# Nanobody variants against a HIT domain-containing protein

The target is a HIT domain-containing protein from the NPAAA clade.

Target sequence: MSVQARRLAVFCAHLNPTRLPPDPPALFLSPSLCAPHSEAENRTLQDDCVFCNIIRGQLPSLKLYEDDTCLCILDTSPLSHGHSLIIPKSHFPSLDATPPSVVAAMFSKVPFISNAIMKATGCSSFNLLVNNGAAAGQVIYHTHVHIIPRKAYDCLWASESLLRRRVNLDDEKVSQLAARIQKQLLPSDMSQESKNENFCSCKS

Starting nanobody, numbered sequentially along the chain: QLQLVESGGGLVQAGGSMRLSCAASRNIEYYFMGWHRQAPGKQRELVAKILGKIINYADSVKGRFTISRDNTKNTVYLQMNSLKVEDTAVYYCAATGQLSQPTYWGQGTQVTVSS

Computed backbone of the complex, before any changes:
């Protein structure tokens, strides 16, 4: 059996990450934007955040690792044995709103923590996953990184394999997309005339 | 997979008291356990929920109802005092994982408060 056919077999089990029916309105509907400033550390809307309450000791957790910047806990509804979460101790709603220094501190711990998880579970593989935003499946709006141990034929993403369509990357639209992305990375959307010193005189 | 079985409902006079119980088939230590109710013609509403040190009540029941849990028995209780006719509903036990969906529901128990 080819490697590709084997990977398809791993994804043959039915699993739909967005198919679960949400019954209670347990949406991300956080407290209003009104004024979380009772105390200095209260600026993060911590009262309604499950991870903030775990950090403060108001909710129980299975802690695996802790330092002054972040906490690692077991997921209590795991996708696989040993599924864990790395969580900053300060509240940020999503990865893209998390200060770069905090992101760096969290990710620097992944090799250390994941090695311990792999040894304890007997796995040799894992996914590192971040859901950023509702369309990507984010439910809890406090930044967290999943470590998901994997075994061959666990079929964790099987239902997604039929939805993993590929887009053609070899047409002119890909080059235009790349240019649009590069433009957004510039400090402003000003004209690019000055960047090219008035013109590209290289007509060779 | 988590099964919830309510008991303790029935008929009670206004001003009276009643205690509901919810037995869970597995450890509930990491679940928000709660009671919801649905009166005829109304939407199901949260009455109370509890996990760790966090306890919440609907405004309509504060001071009259008390939720508690015994993790060693995998059981959640709702003590209902000073009952009103408006408290008449089917009461459902619910368990929501603190980090994930879905919510597990019991079959419900009828509470009827007569005037």
């Amino acid at each position: 059996m080819s490697v590709q056919a084997r990977r398809l077999a791993v994804f043959c089990a039915h699993l739909n990450p967005t198919r679960l029916p949400p019954d209670p309105p347990a949406l991300f509907l956080s407290p209003s934007l009104c004024a979380p400033h009772s105390e200095a550390e209260n600026r993060t809307l911590q009262d309604d955040c499950v991870f903030c309450n775990i950090i403060r000791g108001q909710l129980p957790s299975l802690k695996l690792y802790e330092d002054d910047t972040c906490l690692c806990i077991l997921d209590t509804s795991p996708l696989s044995h040993g599924h864990s979460l790395i969580i900053p101790k300060s509240h940020f709603p999503s990865l893209d709103a998390t200060p770069p220094s905090v992101v760096a501190a969290m990710f620097s711990k992944v090799p250390f923590i994941s090695n311990a998880i792999m040894k304890a579970t007997g796995c040799s593989s894992f996914n590192l996953l971040v859901n950023n935003g509702a369309a990507a499946g984010q439910v809890i709006y406090h930044t967290h990184v999943h470590i998901i141990p994997r075994k061959a034929y666990d079929c964790l993403w099987a239902s997604e394999s039929l939805l993993r369509r590929r887009v053609n990357l070899d047409d002119e639209k890909v080059s235009q997309l790349a240019a649009r992305i590069q433009k957004q990375l510039l400090p402003s959307d000003m004209s690019q005339e000055s960047k090219n010193e008035n013109f590209c005189s290289c007509k060779s | 997979q988590l099964q919830l079985v309510e008991s303790g409902g029935g008929l009670v006079q206004a001003g009276g008291s009643m205690r509901l119980s919810c037995a869970a088939s597995r450890n509930i230590e990491y679940y928000f356990m709660g009671w919801h109710r649905q009166a005829p013609g109304k939407q199901r509403e949260l009455v109370a929920k509890i996990l760790g040190k966090i306890i919440n009540y609907a405004d309509s029941v504060k001071g009259r109802f008390t939720i508690s849990r015994d993790n060693t028995k995998n059981t959640v209780y709702l003590q209902m005092n000073s009952l009103k006719v408006e408290d008449t509903a089917v009461y459902y036990c619910a368990a929501t994982g603190q980090l994930s969906q879905p919510t597990y529901w019991g079959q419900g128990t009828q509470v009827t408060v007569s005037s």

All structures and binding effects described here are computed rather than measured.

## Step 1: L99F/P102E

What does L99F/P102E, in the binder's CDR3, do to the starting design?

Result: Predicted binding is stronger, and this variant becomes the working design. The pose shifts, and F99 keeps the leucine's contacts with target V50, F51, D75 and I140 while reaching the nonpolar target residues I54, I73 and L85. E102 forms a salt bridge with target R6, where proline had no lasting contact. Either replacement could account for the gain.

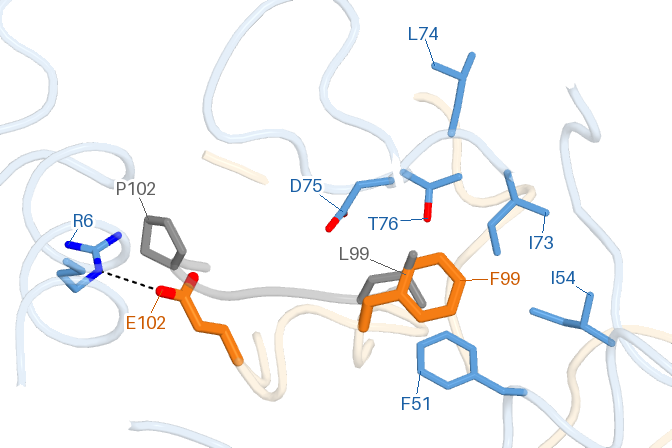
L99F/P102E near target R6, F51, I54 and I73, with old side chains gray, new ones orange and target residues blue. Here and below, any dashes link polar atoms that lie close in one sampled model; the text follows the consensus of the predictions, so the two can differ.

## Step 2: G52R

How does the binder fare with G52R in CDR2?

Result: Predicted binding is much weaker, so G52 stays. Glycine only grazes target Q58 and P60. Arginine lies against both and L59, but the binder moves and its F99 loses target I140. There may be too little room for a long side chain here.

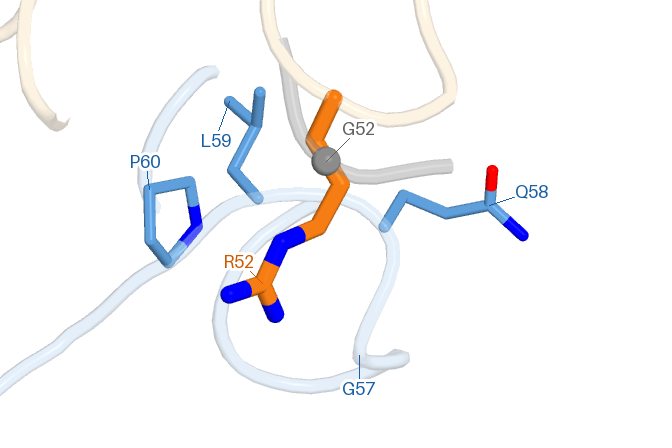
G52R beside target G57, Q58, L59 and P60.

## Step 3: G97E

What follows when G97E adds an acidic side chain to CDR3?

Result: The replacement is predicted to boost binding and joins the working design. Glycine had no stable contact, whereas glutamate, in an adjusted pose, hydrogen-bonds to target T76 and rests against T76 and S77. These small hydroxyl-bearing residues plausibly suit a polar partner long enough to reach them.

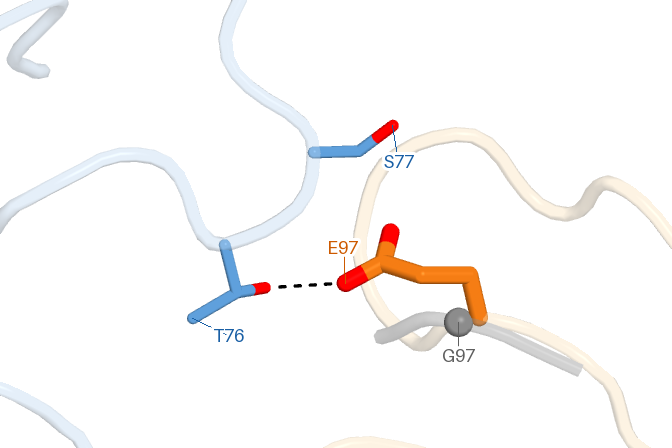
G97E with target T76 and S77.

## Step 4: G52M/F99H

What is the effect of G52M/F99H, spanning CDR2 and CDR3?

Result: Predicted binding is far weaker, and neither replacement is kept. The variant has no reliable pose, so its contacts are unknown. Methionine may crowd target Q58 and P60, and the more polar histidine may be a poor match for target F51, I73 and L85.

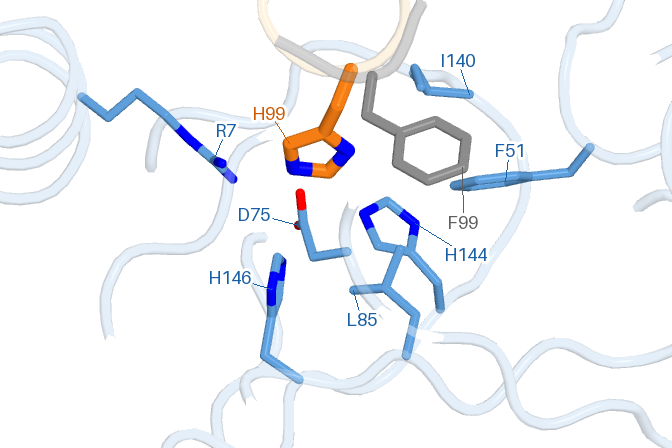
F99H overlaid on the working design's pose, near target F51, D75, L85 and I140.

## Step 5: F99W/S100A

Does F99W/S100A in CDR3 alter predicted binding?

Result: The pair is predicted to diminish binding and is set aside. W99 gains a hydrogen bond to target D75 but loses target I54 and T76, and A100 gives up serine's faint contacts. As the pose shifts, binder E97 also loses its hydrogen bond and packing with target T76. The bulkier ring may be displacing the loop, though its effect is not isolated.

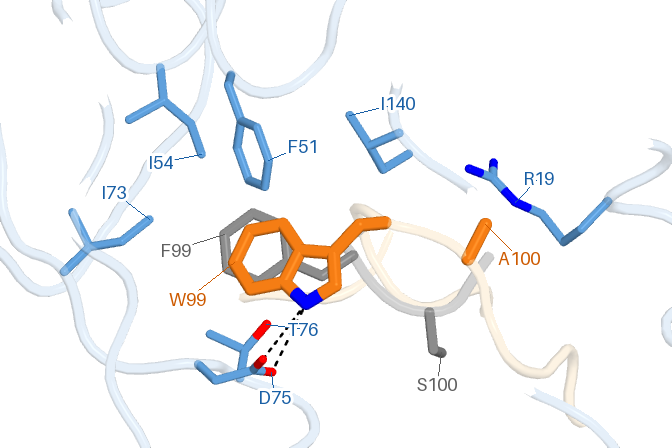
F99W/S100A among target F51, I54, D75 and T76.

## Step 6: K53L/I54Y/Q98F/Q101M

How does K53L/I54Y/Q98F/Q101M, in CDR2 and CDR3, compare with the working design?

Result: Predicted binding is much weaker, so the working design stands. In that design, binder K53 shares a backbone hydrogen bond with target Q58, and binder I54 meets target N53, Q58 and L59. Binder Q98 hydrogen-bonds to the backbone of target P60, and Q101 touches target V139. The variant cannot be placed with confidence, leaving the cause unresolved.

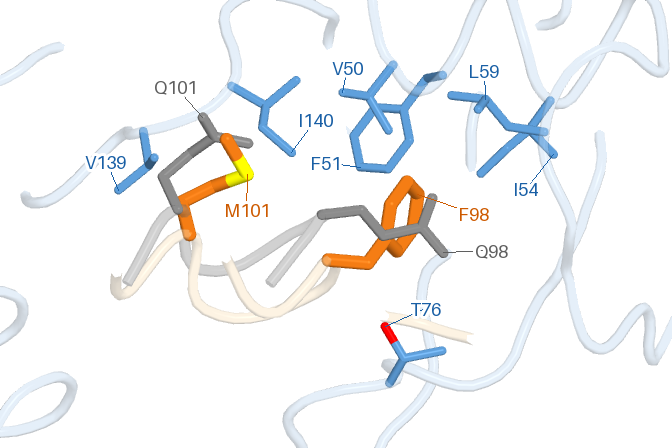
Q98F/Q101M superimposed on the working design's pose, with target V50, L59, V139 and I140.

## Step 7: L51M/G52Q

What happens with the adjacent CDR2 replacements L51M/G52Q?

Result: They are predicted to diminish binding sharply and are dropped. Binder L51 had rested on target L59 and P60, and no dependable pose emerges for the variant. Arginine, methionine and glutamine at position 52 have each accompanied a large loss, suggesting a need for glycine's small size or backbone freedom.

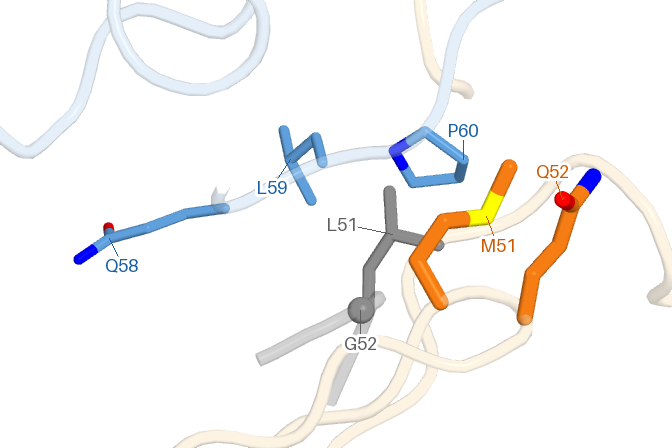
L51M/G52Q next to target Q58, L59 and P60.

## Step 8: F99L

What if F99L alone returns this CDR3 position to leucine?

Result: Predicted binding is about the same, and the working design keeps F99. In a shifted pose, leucine contacts target F51 and D75 but misses the rest of the ring's wider patch. That extra packing apparently adds little. P102E may therefore have mattered in step 1, although the background now differs.

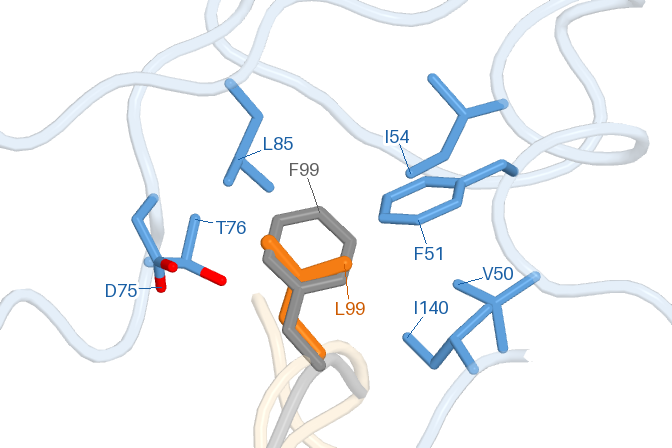
F99L near target F51, D75, L85 and I140, with the earlier binder laid onto the new pose.

## Step 9: Y30F/L51G

How does the binder respond to Y30F/L51G in CDR1 and CDR2?

Result: Predicted binding hardly changes, and the pair is not adopted. The pose moves, with F30 retaining tyrosine's contacts with target P60, L62 and T76 and adding S61. G51 loses leucine's packing on target L59 and P60, merely brushing Q58 and L59. Unless the effects cancel, both the hydroxyl at 30 and the side chain at 51 seem dispensable.

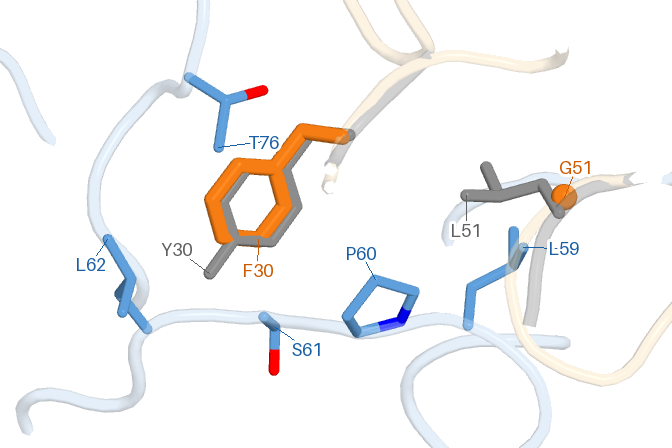
Y30F/L51G by target L59, P60, L62 and T76, with the earlier binder fitted to the new pose.

## Step 10: F32L/F99H

What comes of combining CDR1 and CDR3 replacements in F32L/F99H?

Result: Predicted binding is far weaker, so both phenylalanines stay. Binder F32 had covered target L59, and F99 the patch around target F51. No trustworthy pose shows what their substitutes do. Histidine again appears in a large loss, but again alongside another replacement, so it cannot take sole blame.

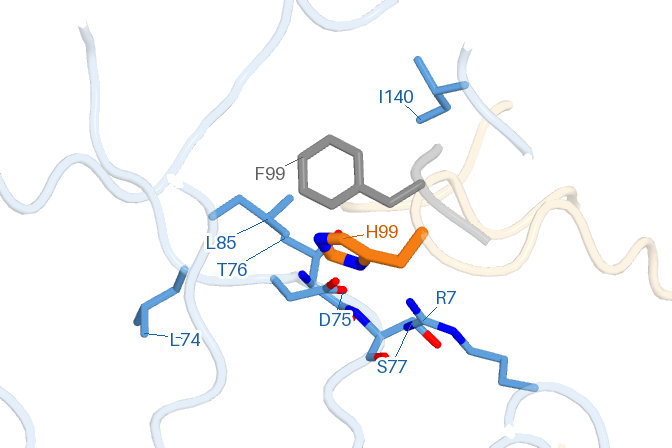
F99H placed on the working design's pose, near target D75, T76, L85 and I140.

## Step 11: F32P/Y104F

Where does F32P/Y104F, also in CDR1 and CDR3, rank?

Result: It is predicted to diminish binding greatly and is not kept. Binder Y104 only skimmed target V3, whereas F32 sat against target L59. Proline removes that aromatic ring and restricts the backbone, making it the likelier cause, but there is no reliable pose to support this inference.

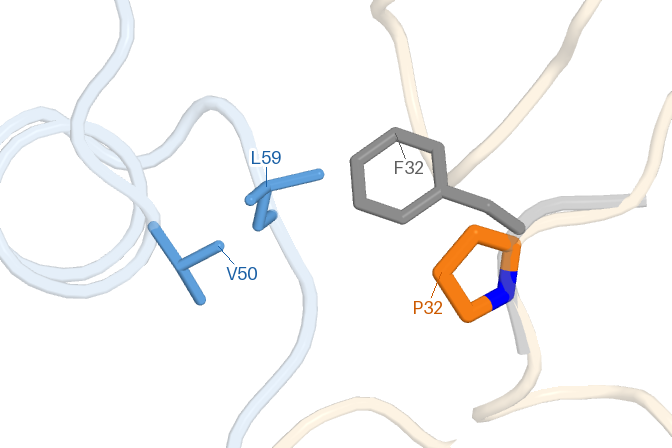
F32P overlaid on the working design's pose, beside target V50 and L59.

## Step 12: Y30F/L51A/Q98L/F99L

What does Y30F/L51A/Q98L/F99L, involving all three CDRs, do?

Result: Predicted binding is stronger, and all four replacements enter the working design. L98 trades glutamine's contact with target V50 and hydrogen bond to the P60 backbone for nonpolar packing against L59 and P60. In the new pose, F30 adds target S61, A51 only grazes target Q58 and L59, and L99 retains target F51, I73 and D75. Binder Q101 also reaches target I140.

Similar changes at 30, 51 and 99 were neutral earlier, so Q98L is a plausible contributor, though it is not tested alone.

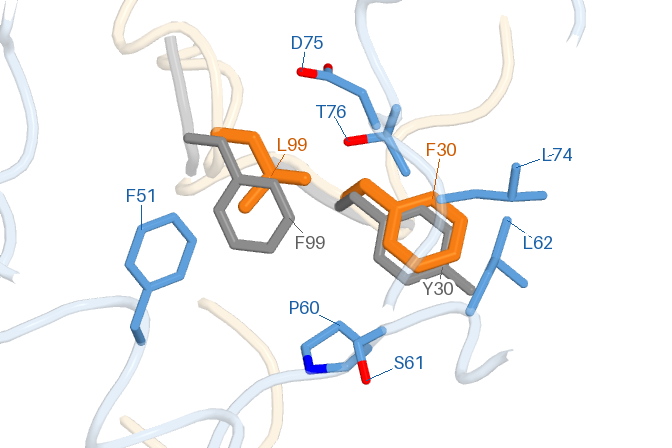
Y30F/F99L with target F51, P60, L62 and D75, the earlier binder superimposed on the new pose.

## Step 13: E29L/F30Y

Does E29L/F30Y in CDR1 make a difference?

Result: Predicted binding is essentially unchanged, and E29 and F30 remain. L29 settles against target P60, which glutamate scarcely reached. Despite a shift in pose, Y30 meets the same target residues as phenylalanine, again suggesting that either ring serves.

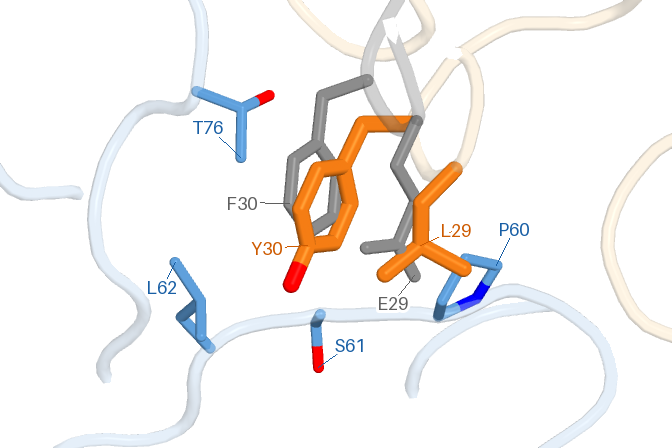
E29L/F30Y alongside target P60, S61, L62 and T76.

## Step 14: I54V/L98D

How does I54V/L98D, in the binder's CDR2 and CDR3, fare?

Result: Predicted binding is much weaker, and the variant is discarded. Its pose is uncertain, but both original side chains touched target L59. Valine shortens one, while aspartate puts a charge where leucine met nonpolar target L59 and P60. Burying that charge could be costly, although the two effects cannot be separated.

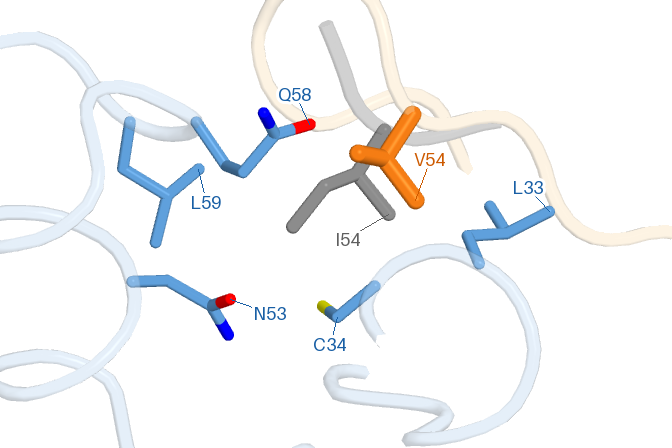
Binder I54V laid onto the working design's pose, near target N53, Q58 and L59.

## Step 15: F32W/E97A/L98F/S100F

What is predicted for F32W/E97A/L98F/S100F in CDR1 and CDR3?

Result: The set is predicted to diminish binding and is not carried forward. The binder repositions, and new contacts include F98 with target V50, F100 with target L20, and framework L46 with target L27. However, W32 leaves target L59 for F28, A97 lacks the hydrogen bond to target T76, and binder L99 and Q101 lose target I73 and I140, respectively. The added packing seemingly fails to repay these losses.

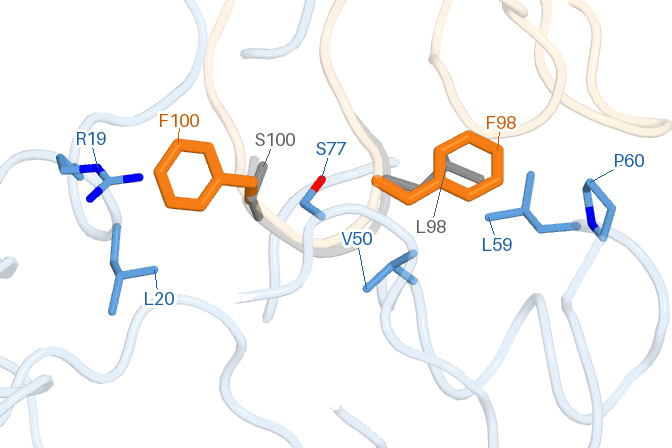
L98F/S100F among target L20, V50, L59, P60 and S77.

## Step 16: N56K

What does a positive charge in CDR2, from N56K, do?

Result: Predicted binding stays level, so N56 is retained. Asparagine had no persistent contact, and lysine, in a shifted pose, only brushes target D48. The opposite charges probably meet too loosely to matter.

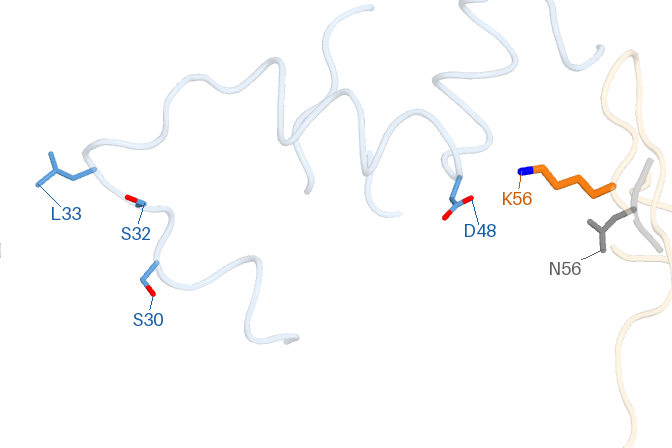
N56K near target S30, S32, L33 and D48.

## Step 17: E97Q

What happens when E97Q exchanges the CDR3 acid for an amide?

Result: Predicted binding is comparable, and E97 stays. The pose adjusts, and glutamine keeps a hydrogen bond to target T76, adds one to its backbone and leans on S77. Hydrogen bonding thus appears more important here than negative charge.

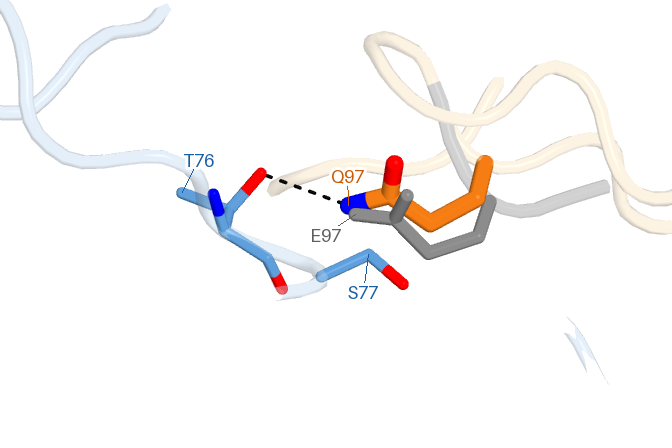
E97Q beside target T76 and S77.

## Step 18: L99V/Q101Y/E102N/T103H

How does the CDR3 set L99V/Q101Y/E102N/T103H compare?

Result: Predicted binding is weaker, and the working design holds. The shorter V99 keeps target F51 but loses I73 and D75, while Y101 adds target P31 and V50. N102 and H103 make only glancing contacts, and E102 already lacked its earlier salt bridge. As the pose shifts, binder E97 exchanges its hydrogen bond to target T76 for one to S77. The losses at 97 and 99 may outweigh tyrosine's reach.

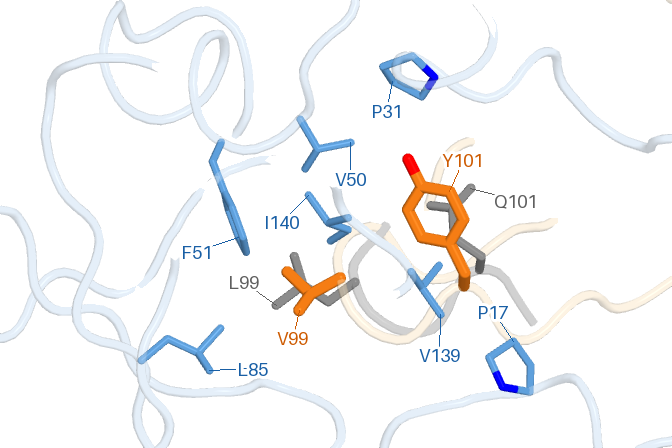
L99V/Q101Y with target P31, V50, F51, V139 and I140.

## The highest-ranked design

The variant from step 12 ranks best, with predicted binding far stronger than the start's. It carries Y30F/L51A/G97E/Q98L/P102E, position 99 having returned to leucine.

Final sequence: QLQLVESGGGLVQAGGSMRLSCAASRNIEFYFMGWHRQAPGKQRELVAKIAGKIINYADSVKGRFTISRDNTKNTVYLQMNSLKVEDTAVYYCAATELLSQETYWGQGTQVTVSS

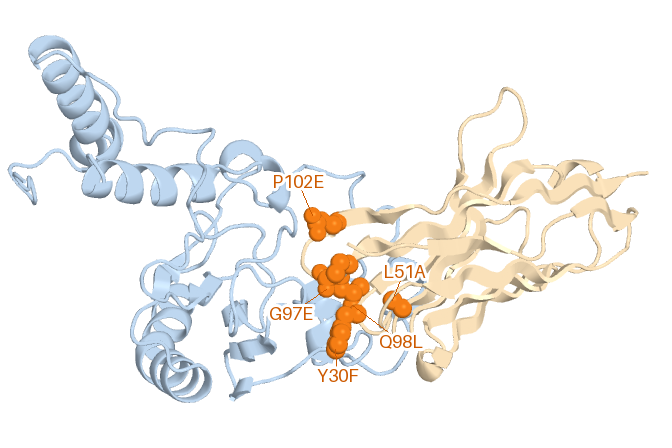
The whole final complex, with the target pale blue, the binder pale orange and side chains that differ from the start as orange spheres.

## What this target wants from a binder

The predictions favor nonpolar cover for the target loop from Q58 to L62. Phenylalanine or tyrosine at binder position 30 lies against target P60, S61, L62 and T76. Binder F32, I54 and L98 gather around target L59, while the backbone of binder K53 hydrogen-bonds to target Q58.

In CDR3, they also favor glutamate or glutamine at 97 to hydrogen-bond with target T76, and leucine or phenylalanine at 99 against target F51, I73 and D75. Binder Q101 extends the interface to target V139 and I140. Binder positions 29, 51 and 56 appear more tolerant, and the role of E102 remains uncertain.

The predictions argue most directly against a long side chain in place of binder G52. With less certainty, since these came in combinations, they disfavor replacing F32, placing aspartate at 98, or using histidine, tryptophan or valine at 99. Extra contacts alone do not ensure stronger predicted binding, especially when the existing ones with target L59 and T76 are lost.